The target is Ribonuclease P protein component 1 from Archaea, a subunit of the enzyme that trims the 5′ ends of precursor tRNAs.

Target sequence: MNVNKRKIKWLKRSALKHEIIGKRIEVIDSSCPHYVGIKGIVIDETKNTLKIRCEDGHDRIVPKRSCKFRMWINDEVFVEFNGIEINYRPHERITKSRWV

The starting binder is an antibody Fv: VH: EVKLHQSGAELVNPGASVKISCKAPGYTFSNNNMEWVKQRPGHGLEWIGEINTKNGKTNYNEKFKDKATFTADTSSNTAYMQLSSLTSDDSAVYYCAKGAFAYWGQGTTVTVSS VL: DIELTQSPSSMYASLGERVTITCKASQDIDRFLNWFQQKPGKSPKTLIYHSNQLGDGVPSRFSGSGSGQDYSLIISSLEFEDMGIYYCLQLFTSVATFGGGTKLELK

In silico complex, binder last:
């Protein structure tokens, strides 16, 4: 296994095991193209959705299952994941996740 | 507040084409898809389709795929919709919208003369 | 394509009256339904997104509910400024669709 691929997989697992409210996020692809390019700060999460406060001052709700996300861990580092990977209620994702 | 500015009203002959522009602020132009909507009296709002202003990918309502053509110019922060082979059924107000329909242009009235 | 059927197509209502407008989808759209208000000569404005979320700056007399195929917009106490046409929109599939609209007029 490539060392970079293993490190990237570990980083994503670690990031998705933590609270994502407050993280900067962007919809980078979707089977429903209407949602592509929505970006901002995650302000709420349900099993099936993310609520994103966008820079334009509008709040938007996007589906997890149909969207691919880029989420910044800090100003320089981001992870990319399909929303189906986090299609759990927030407490289930953090406490019961099969990632670790 | 994002402000979308559309080109002015058009009076055109049947069979002609028309090109409607929609200018967005540069800081938001490439962030979201541009949506296009038709409104005729008695027919409400109809979604025509959308264009990804970053990569040019389009998604057309099947009803309009032979009527409408979308383009985007990132250097001018302007999206365009061309309507071809105009008939009286194409007389309508046309809107651009952006940010998952959070922002709407002021509308462009197209009138196809008889 | 998903069809959205709004009811009623038009109505008259009095100031202070509770108004309910419905939108029925031809299939389950999992609450990915928005409500818009359009006043004469103006562009549409978002009232409700995702079935029941109030848009920014929208008065609290507006509310939305519903899931699956059946959705409602409610105005708890009608005000004069609420006259106009109301549309639902689904964003569940790659083809967005609007409802036929409901014209709300003062009685």
């Amino acid at each position: 296994m490539n060392v970079n691929k293993r490190k990237i997989k570990w980083l994503k697992r670690s990031a998705l095991k933590h609270e994502i409210i407050g993280k900067r996020i962007e919809v980078i692809d979707s089977s429903c193209p209407h949602y592509v390019g929505i970006k901002g700060i995650v302000i709420d999460e349900t099993k099936n959705t993310l609520k994103i406060r966008c820079e334009d001052g509008h709040d938007r709700i996007v589906p997890k299952r149909s969207c691919k996300f880029r989420m910044w861990i800090n100003d320089e580092v981001f992870v990319e994941f399909n929303g189906i990977e986090i299609n759990y209620r927030p407490h289930e994702r953090i406490t019961k996740s099969r990632w670790v | 507040e994002v402000k979308l500015h559309q080109s002015g009203a058009e009076l055109v002959n049947p069979g002609a084409s028309v090109k409607i522009s929609c200018k967005a602020p540069g800081y938001t132009f490439s962030n979201n898809n541009m949506e296009w909507v038709k409104q005729r009296p008695g027919h409400g709002l109809e979604w025509i389709g959308e264009i990804n202003t970053k990569n040019g990918k389009t998604n057309y309502n099947e009803k309009f795929k032979d009527k409408a053509t979308f383009t985007a110019d990132t250097s001018s922060n302007t999206a365009y919709m061309q309507l071809s082979s105009l008939t009286s059924d194409d007389s309508a107000v046309y809107y651009c919208a952006k940010g998952a329909f959070a922002y709407w242009g002021q509308g462009t009235t197209v009138t196809v003369s008889s | 394509d998903i069809e959205l059927t709004q009811s009623p197509s038009s109505m008259y209502a009095s100031l202070g009256e509770r108004v309910t407008i419905t939108c029925k989808a031809s299939q389950d759209i999992d609450r990915f339904l928005n409500w818009f208000q359009q006043k004469p000569g103006k562009s549409p404005k978002t009232l409700i997104y995702h079935s029941n979320q109030l848009g920014d700056g929208v008065p609290s007399r507006f509310s939305g509910s519903g899931s699956g195929q059946d959705y409602s917009l409610i105005i708890s106490s009608l005000e004069f400024e609420d006259m106009g046409i109301y549309y639902c929109l689904q964003l569940f599939t790659s083809v967005a669709t609007f409802g036929g609209g409901t014209k709300l007029e003062l009685k």

The site includes the target's helical residues Pro33, His34 and Tyr35, the adjoining stretch through Lys39, and a surface of strands and loops that takes in Thr49, Lys51 and Asp56 through Pro63. Numbering is sequential along each chain, and binder residues are marked heavy or light. All structures and outcomes here are computational predictions about the interface, not measurements.

## Candidate 1

The changes are heavy K54W, heavy A102Q and light S94I. Heavy Lys54 has no lasting target contact, heavy Ala102 rests against target His58, and the backbone of light Ser94 hydrogen-bonds to target His34.

The candidate falls far short of the starting design in silico. It cannot be placed reliably on the target, so contacts do not reveal which change is responsible.

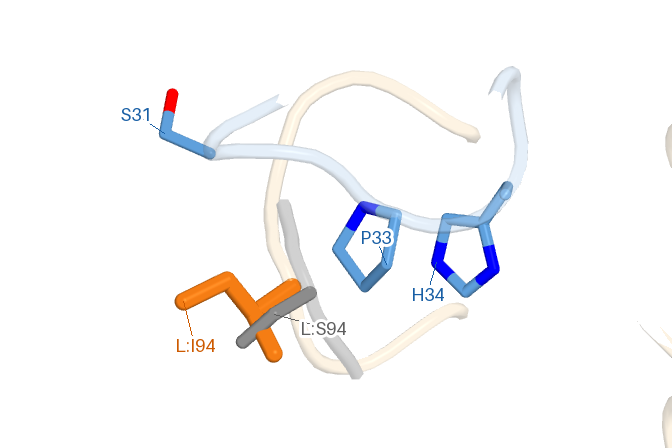
Light S94I beside target Ser31, Pro33 and His34, with the old side chain gray, the new one orange and target residues blue. These views use one predicted model apiece and draw its polar contacts as dashes; only those that persist from model to model count as bonds in the text.

## Candidate 2

Light D56G, L91F and A96L come together. Light Leu91 lies against target His34 and hydrogen-bonds through its backbone to target Tyr35. Light Asp56 and Ala96 only graze target Gly57 and His34, respectively.

The predicted loss is large, and no dependable binding position emerges. Two enlarged side chains may crowd target His34, though no change is isolated.

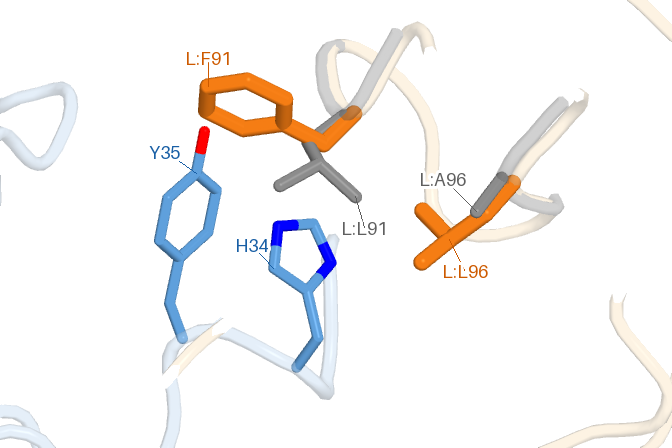
Light L91F and A96L with target His34 and Tyr35.

## Candidate 3

Heavy G99A is paired with light L91I. The backbone of heavy Gly99 hydrogen-bonds to target Arg60, while light Leu91 meets target His34 and Tyr35.

The modelled interaction is essentially unchanged, so the starting design stays. Light Ile91 keeps its predecessor's contacts and adds packing against target Tyr35, and heavy Glu35 gains a hydrogen bond to target His34. Heavy Ala99 loses the bond to target Arg60, which may offset these additions.

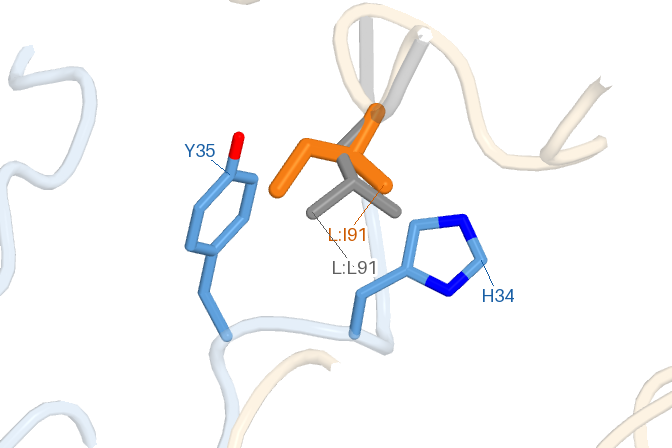
Light L91I with target His34 and Tyr35.

## Candidate 4

Heavy N31S replaces a residue that skims target Val36, Gly37 and Lys39. Light L91P replaces the leucine against target His34 and Tyr35.

There is no clear predicted gain or loss, and neither change is kept. Light Pro91 retains the backbone bond but packs against target Tyr35 instead of His34. Heavy Ser31 stays peripheral, and heavy Asn32 trades its hydrogen bond to target Gly37 for packing. Light position 91 seems to tolerate several aliphatic shapes.

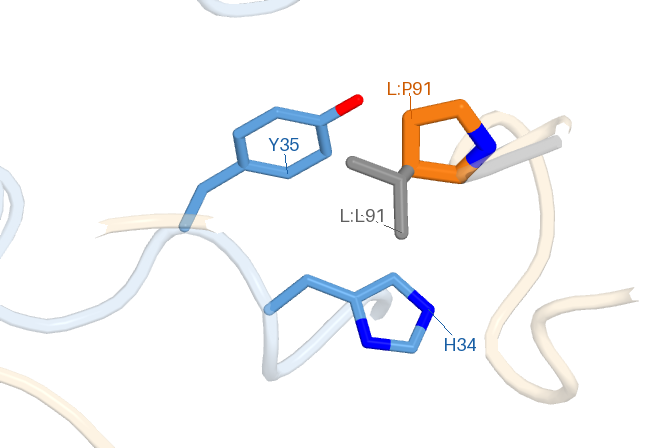
Light L91P with target His34 and Tyr35.

## Candidate 5

This candidate carries heavy N32E with light L91R and F92M. Heavy Asn32 hydrogen-bonds to the backbone of target Gly37, light Leu91 contacts target His34 and Tyr35, and light Phe92 brushes target Cys32.

It underperforms heavily in silico, leaving its placement uncertain. Burying new charges without partners is costly and could be the cause.

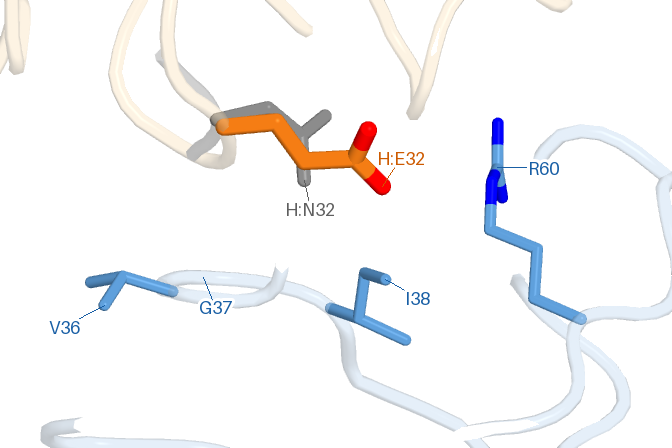
Heavy N32E, overlaid on the earlier design's pose, near target Val36, Gly37, Ile38 and Arg60.

## Candidate 6

Heavy N31M accompanies light F32L. Heavy Asn31 makes only glancing contact, whereas light Phe32 nestles among target Tyr35, Thr49, Val62 and Pro63.

The modelled interaction gets much weaker, with no trustworthy arrangement to inspect. Leucine may cover this largely nonpolar patch less well than an aromatic ring, although the heavy-chain change could contribute.

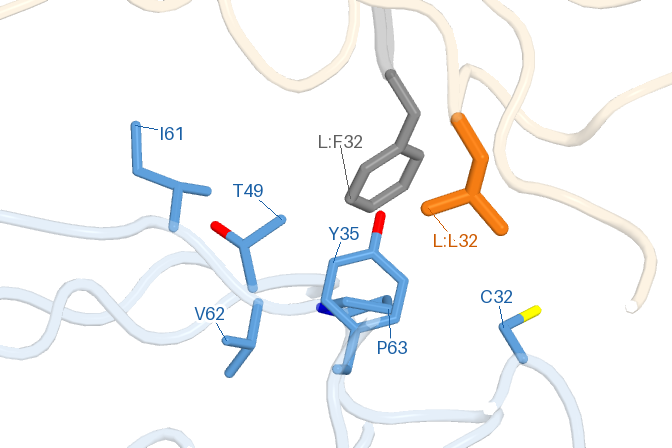
Light F32L among target Cys32, Tyr35, Thr49, Ile61, Val62 and Pro63.

## Candidate 7

The changes are heavy E35Y and light Y49K. Heavy Glu35 just reaches target His34, and light Tyr49, a framework residue, lies across target Asp59, Arg60 and Ile61.

The candidate roughly ties with the starting design in silico and is set aside. Heavy Tyr35 and light Lys49 hydrogen-bond to the backbones of target His34 and Asp59, respectively. These bonds may merely compensate for the lost packing of light Tyr49 and for contacts dropped by heavy Asn32 and light Gln53.

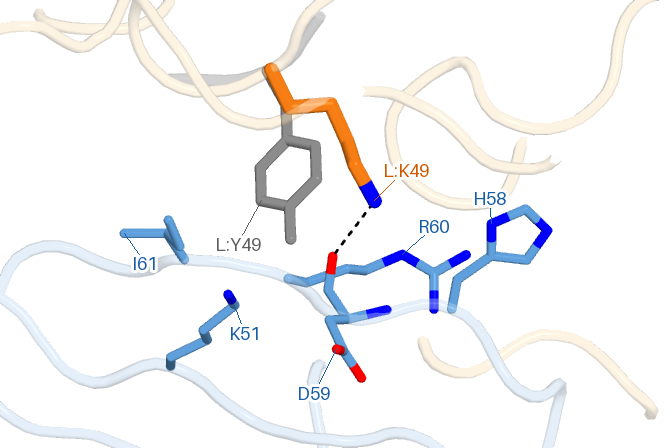
Light Y49K near target Lys51 and His58 through Ile61.

## Candidate 8

Heavy E50H joins light Y49N and F92W. Heavy Glu50 presses against target Pro33 and His34, hydrogen-bonding to the latter. Light Tyr49 covers target Asp59 through Ile61, and light Phe92 grazes target Cys32.

A large predicted loss follows. Heavy His50 keeps the packing without the hydrogen bond, and light Trp92 reaches target Arg65. Light Asn49 makes no stable contact, while light Gln53 loses its bond to target Lys51. Reduced coverage of the target's strands is one plausible cause.

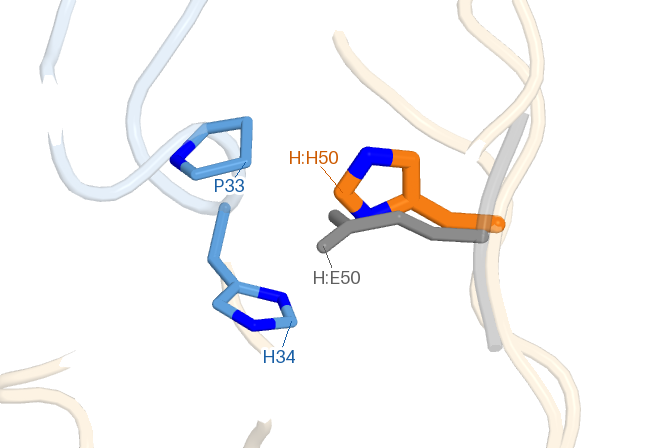
Heavy E50H with target Pro33 and His34.

## Candidate 9

Light H50E and T93I alter different loops. Light His50 leans on target Ile61, and the backbone of light Thr93 hydrogen-bonds to target His34.

In silico, the pair underperforms by a wide margin and yields no reliable complex. A carboxylate may be a poor neighbour for nonpolar target Ile61, but the two changes cannot be separated.

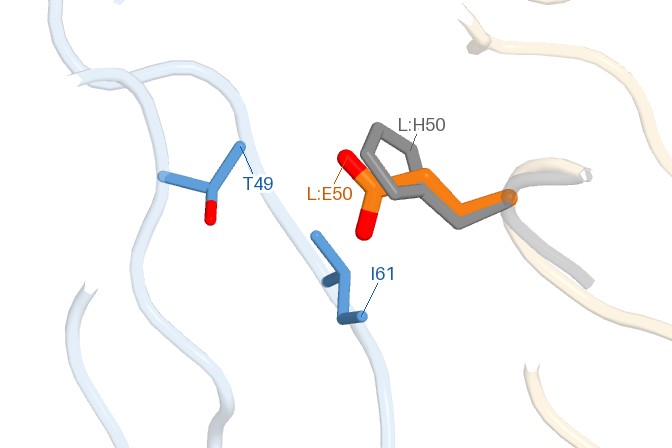
Light H50E, overlaid on the earlier design's pose, beside target Thr49 and Ile61.

## Candidate 10

Heavy N31F and E35L are combined with light F32M. Heavy Asn31 and Glu35 touch the target only lightly, while light Phe32 sits against target Tyr35, Thr49, Val62 and Pro63.

The predicted loss is severe, and the binding position is unresolved. As in candidate 6, removing the ring of light Phe32 is a suspect, again alongside other changes.

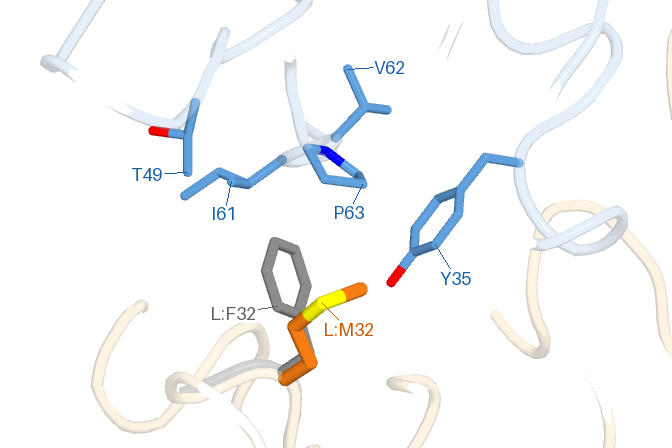
Light F32M, overlaid on the earlier design's pose, among target Tyr35, Thr49, Ile61, Val62 and Pro63.

## Candidate 11

The starting design now receives heavy S30G with light V95I and A96L. Heavy Ser30 has no lasting contact, and light Val95 and Ala96 both brush target His34.

The modelled interaction gets stronger, and all three changes enter the best design so far. Light Leu96 packs against target His34, light Ile95 makes no stable contact, and heavy Gly30 skims target Gly37 through Lys39, Asp56 and Arg60. Heavy Asn32 and Glu50 lose hydrogen bonds, and heavy Trp47 stops packing against target His34.

Leucine may cover the histidine ring better, while glycine may let its loop approach the target. Light A96L also appears in candidate 2, so any benefit seems to depend on the accompanying changes.

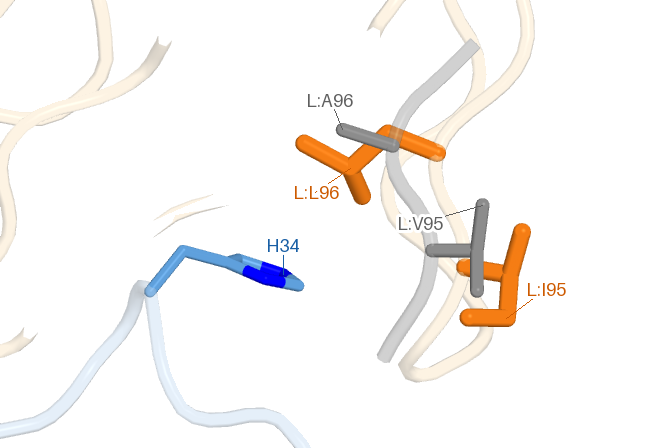
Light A96L and V95I with target His34.

## Candidate 12

Heavy G30S, G99A and A102S are applied to candidate 11. Heavy Gly30 skims the target, the backbone of heavy Gly99 bonds to target Arg60, and heavy Ala102 rests on target His58.

This candidate greatly underperforms the best design so far in silico. Heavy Ser102 preserves the packing, but heavy Ser30 loses touch with the target and heavy Ala99 lacks the backbone bond. Either glycine may permit a useful loop shape, although heavy G99A is tolerated in candidate 3.

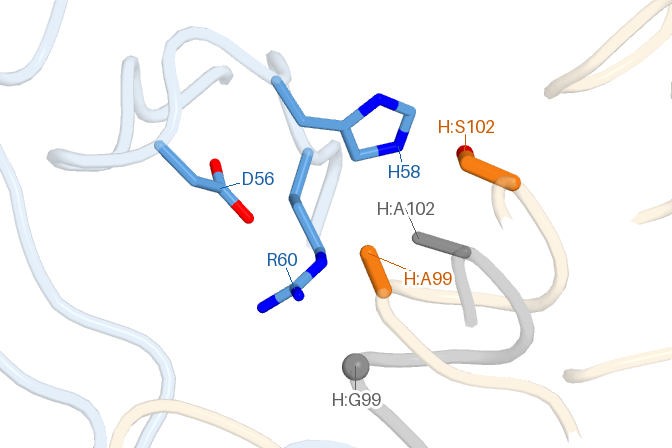
Heavy A102S and G99A near target Asp56, His58 and Arg60.

## Candidate 13

Heavy A100G and F101L shrink adjacent residues in CDR-H3, the third heavy-chain binding loop. Heavy Ala100 grazes target Arg60, and heavy Phe101 has no persistent contact.

The result is a predicted gain, and both changes are carried forward. Neither new residue holds a target contact, though light Tyr49 gains packing against target Asp59 relative to candidate 11. The contacts explain little here, so the effect may be indirect.

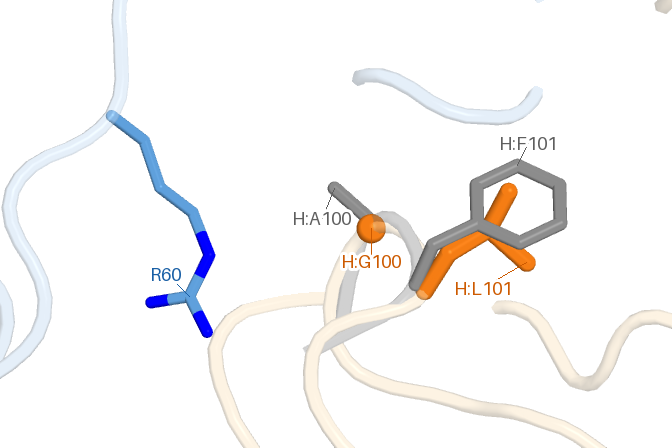
Heavy A100G and F101L with target Arg60.

## Candidate 14

Heavy E50L is paired with light S94A. In the best design so far, heavy Glu50 lies against target Pro33 and His34 without a hydrogen bond, and light Ser94 brushes target Ser31 through His34.

The candidate outperforms that design in silico and replaces it. Heavy Leu50 keeps the same packing partners, and light Ala94 remains peripheral. Heavy Asn31 gains packing against target Gly37 and Ile38, and heavy Asn33 bonds to the backbone of target Pro33, while some contacts elsewhere lapse. Leucine plausibly suits the two target rings better than a carboxylate that no longer bonds to them, but the light-chain change may share the credit.

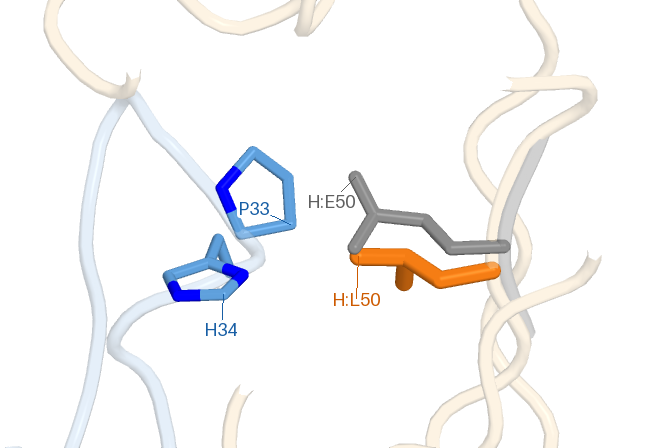
Heavy E50L with target Pro33 and His34.

## Candidate 15

Heavy L50F and light L96S replace two leucines that rest against target His34. Heavy Leu50 also meets target Pro33.

The modelled interaction becomes far weaker. Heavy Phe50 retains both partners and light Ser96 hydrogen-bonds to target His34, but heavy Phe29, Asn31 and Asn33 each give up contact elsewhere. The new bond may not make up for lost nonpolar packing, or the larger ring may shift the fit.

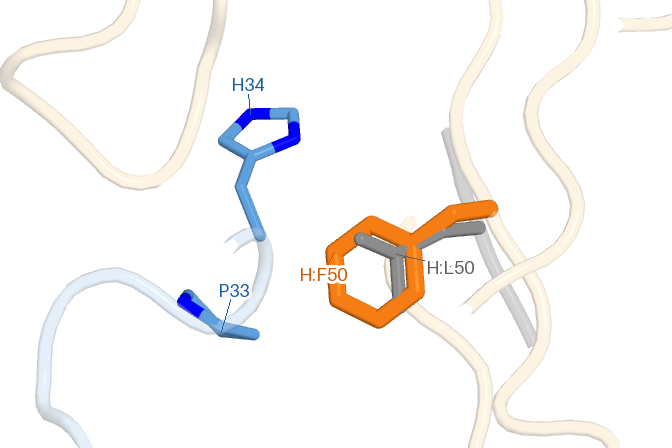
Heavy L50F with target Pro33 and His34.

## Candidate 16

Light S51A and L96A are applied to candidate 14. Light Ser51 has no stable target contact, whereas light Leu96 packs against target His34.

The outcome is a predicted loss. Light Ala51 likewise makes no stable contact, and light Ala96 scarcely reaches the histidine. Heavy Trp47 and light Ala94 pick up contacts with target His34, while heavy Phe29 and Asn31 lose theirs with target Arg60 and Gly37, respectively. Shortening light Leu96 is the likelier cause, though it is not tested alone.

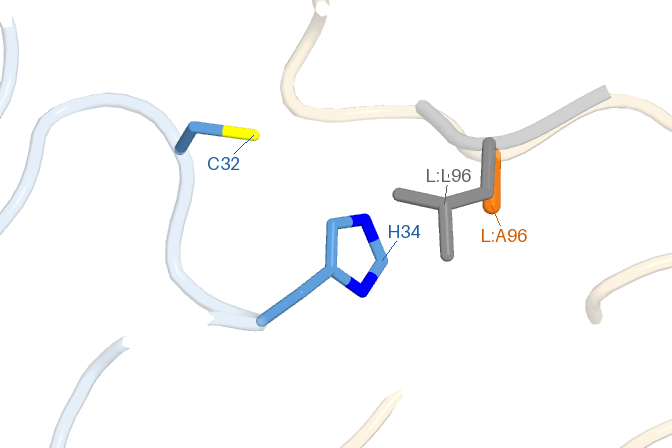
Light L96A with target Cys32 and His34.

## The resulting design

Candidate 14 is the best overall and far outperforms the starting design in silico. It carries heavy S30G, E50L, A100G and F101L, with light S94A, V95I and A96L.

Final sequence: VH: EVKLHQSGAELVNPGASVKISCKAPGYTFGNNNMEWVKQRPGHGLEWIGLINTKNGKTNYNEKFKDKATFTADTSSNTAYMQLSSLTSDDSAVYYCAKGGLAYWGQGTTVTVSS VL: DIELTQSPSSMYASLGERVTITCKASQDIDRFLNWFQQKPGKSPKTLIYHSNQLGDGVPSRFSGSGSGQDYSLIISSLEFEDMGIYYCLQLFTAILTFGGGTKLELK

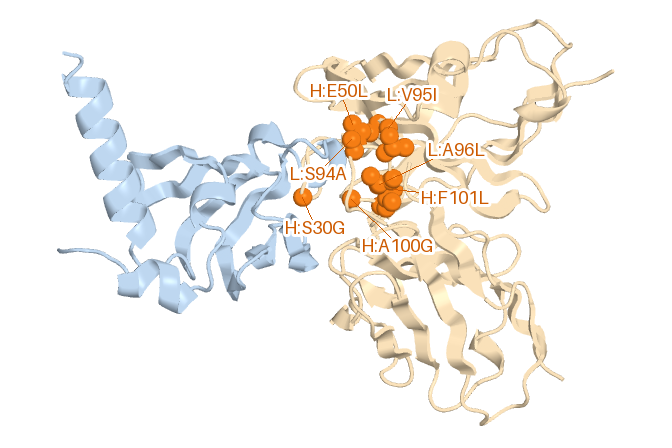
The whole final complex, with the target pale blue, the binder pale orange and side chains that differ from the start as orange spheres.

## What this target wants

The predictions favor medium-sized aliphatic side chains around target Pro33 and His34: leucine at heavy 50, light 91 and light 96, with isoleucine or proline apparently tolerated at light 91. Polar groups complete this region. Heavy Glu35 hydrogen-bonds to target His34, and heavy Asn31, Asn32 and Asn33 bond to the nearby target backbone.

Across the rest of the site, the predictions favor keeping aromatic rings: light Phe32 on target Thr49, Val62 and Pro63, light Tyr49 and His50 on target Ile61, and heavy Tyr103 on target Asp56 and His58. Light Gln53 and Asp56 hydrogen-bond to target Lys51 and His58, respectively, and the backbones of heavy Phe29 and Gly99 hold target Arg60. Glycines at heavy 30 and 100 accompany predicted gains, perhaps by letting the loops settle.

The predictions disfavor combinations that remove the ring at light 32, shrink light Leu96, put phenylalanine or arginine at light 91, or add negative charge at heavy 32 or light 50. Because every candidate combines changes, these preferences for individual positions remain inferences.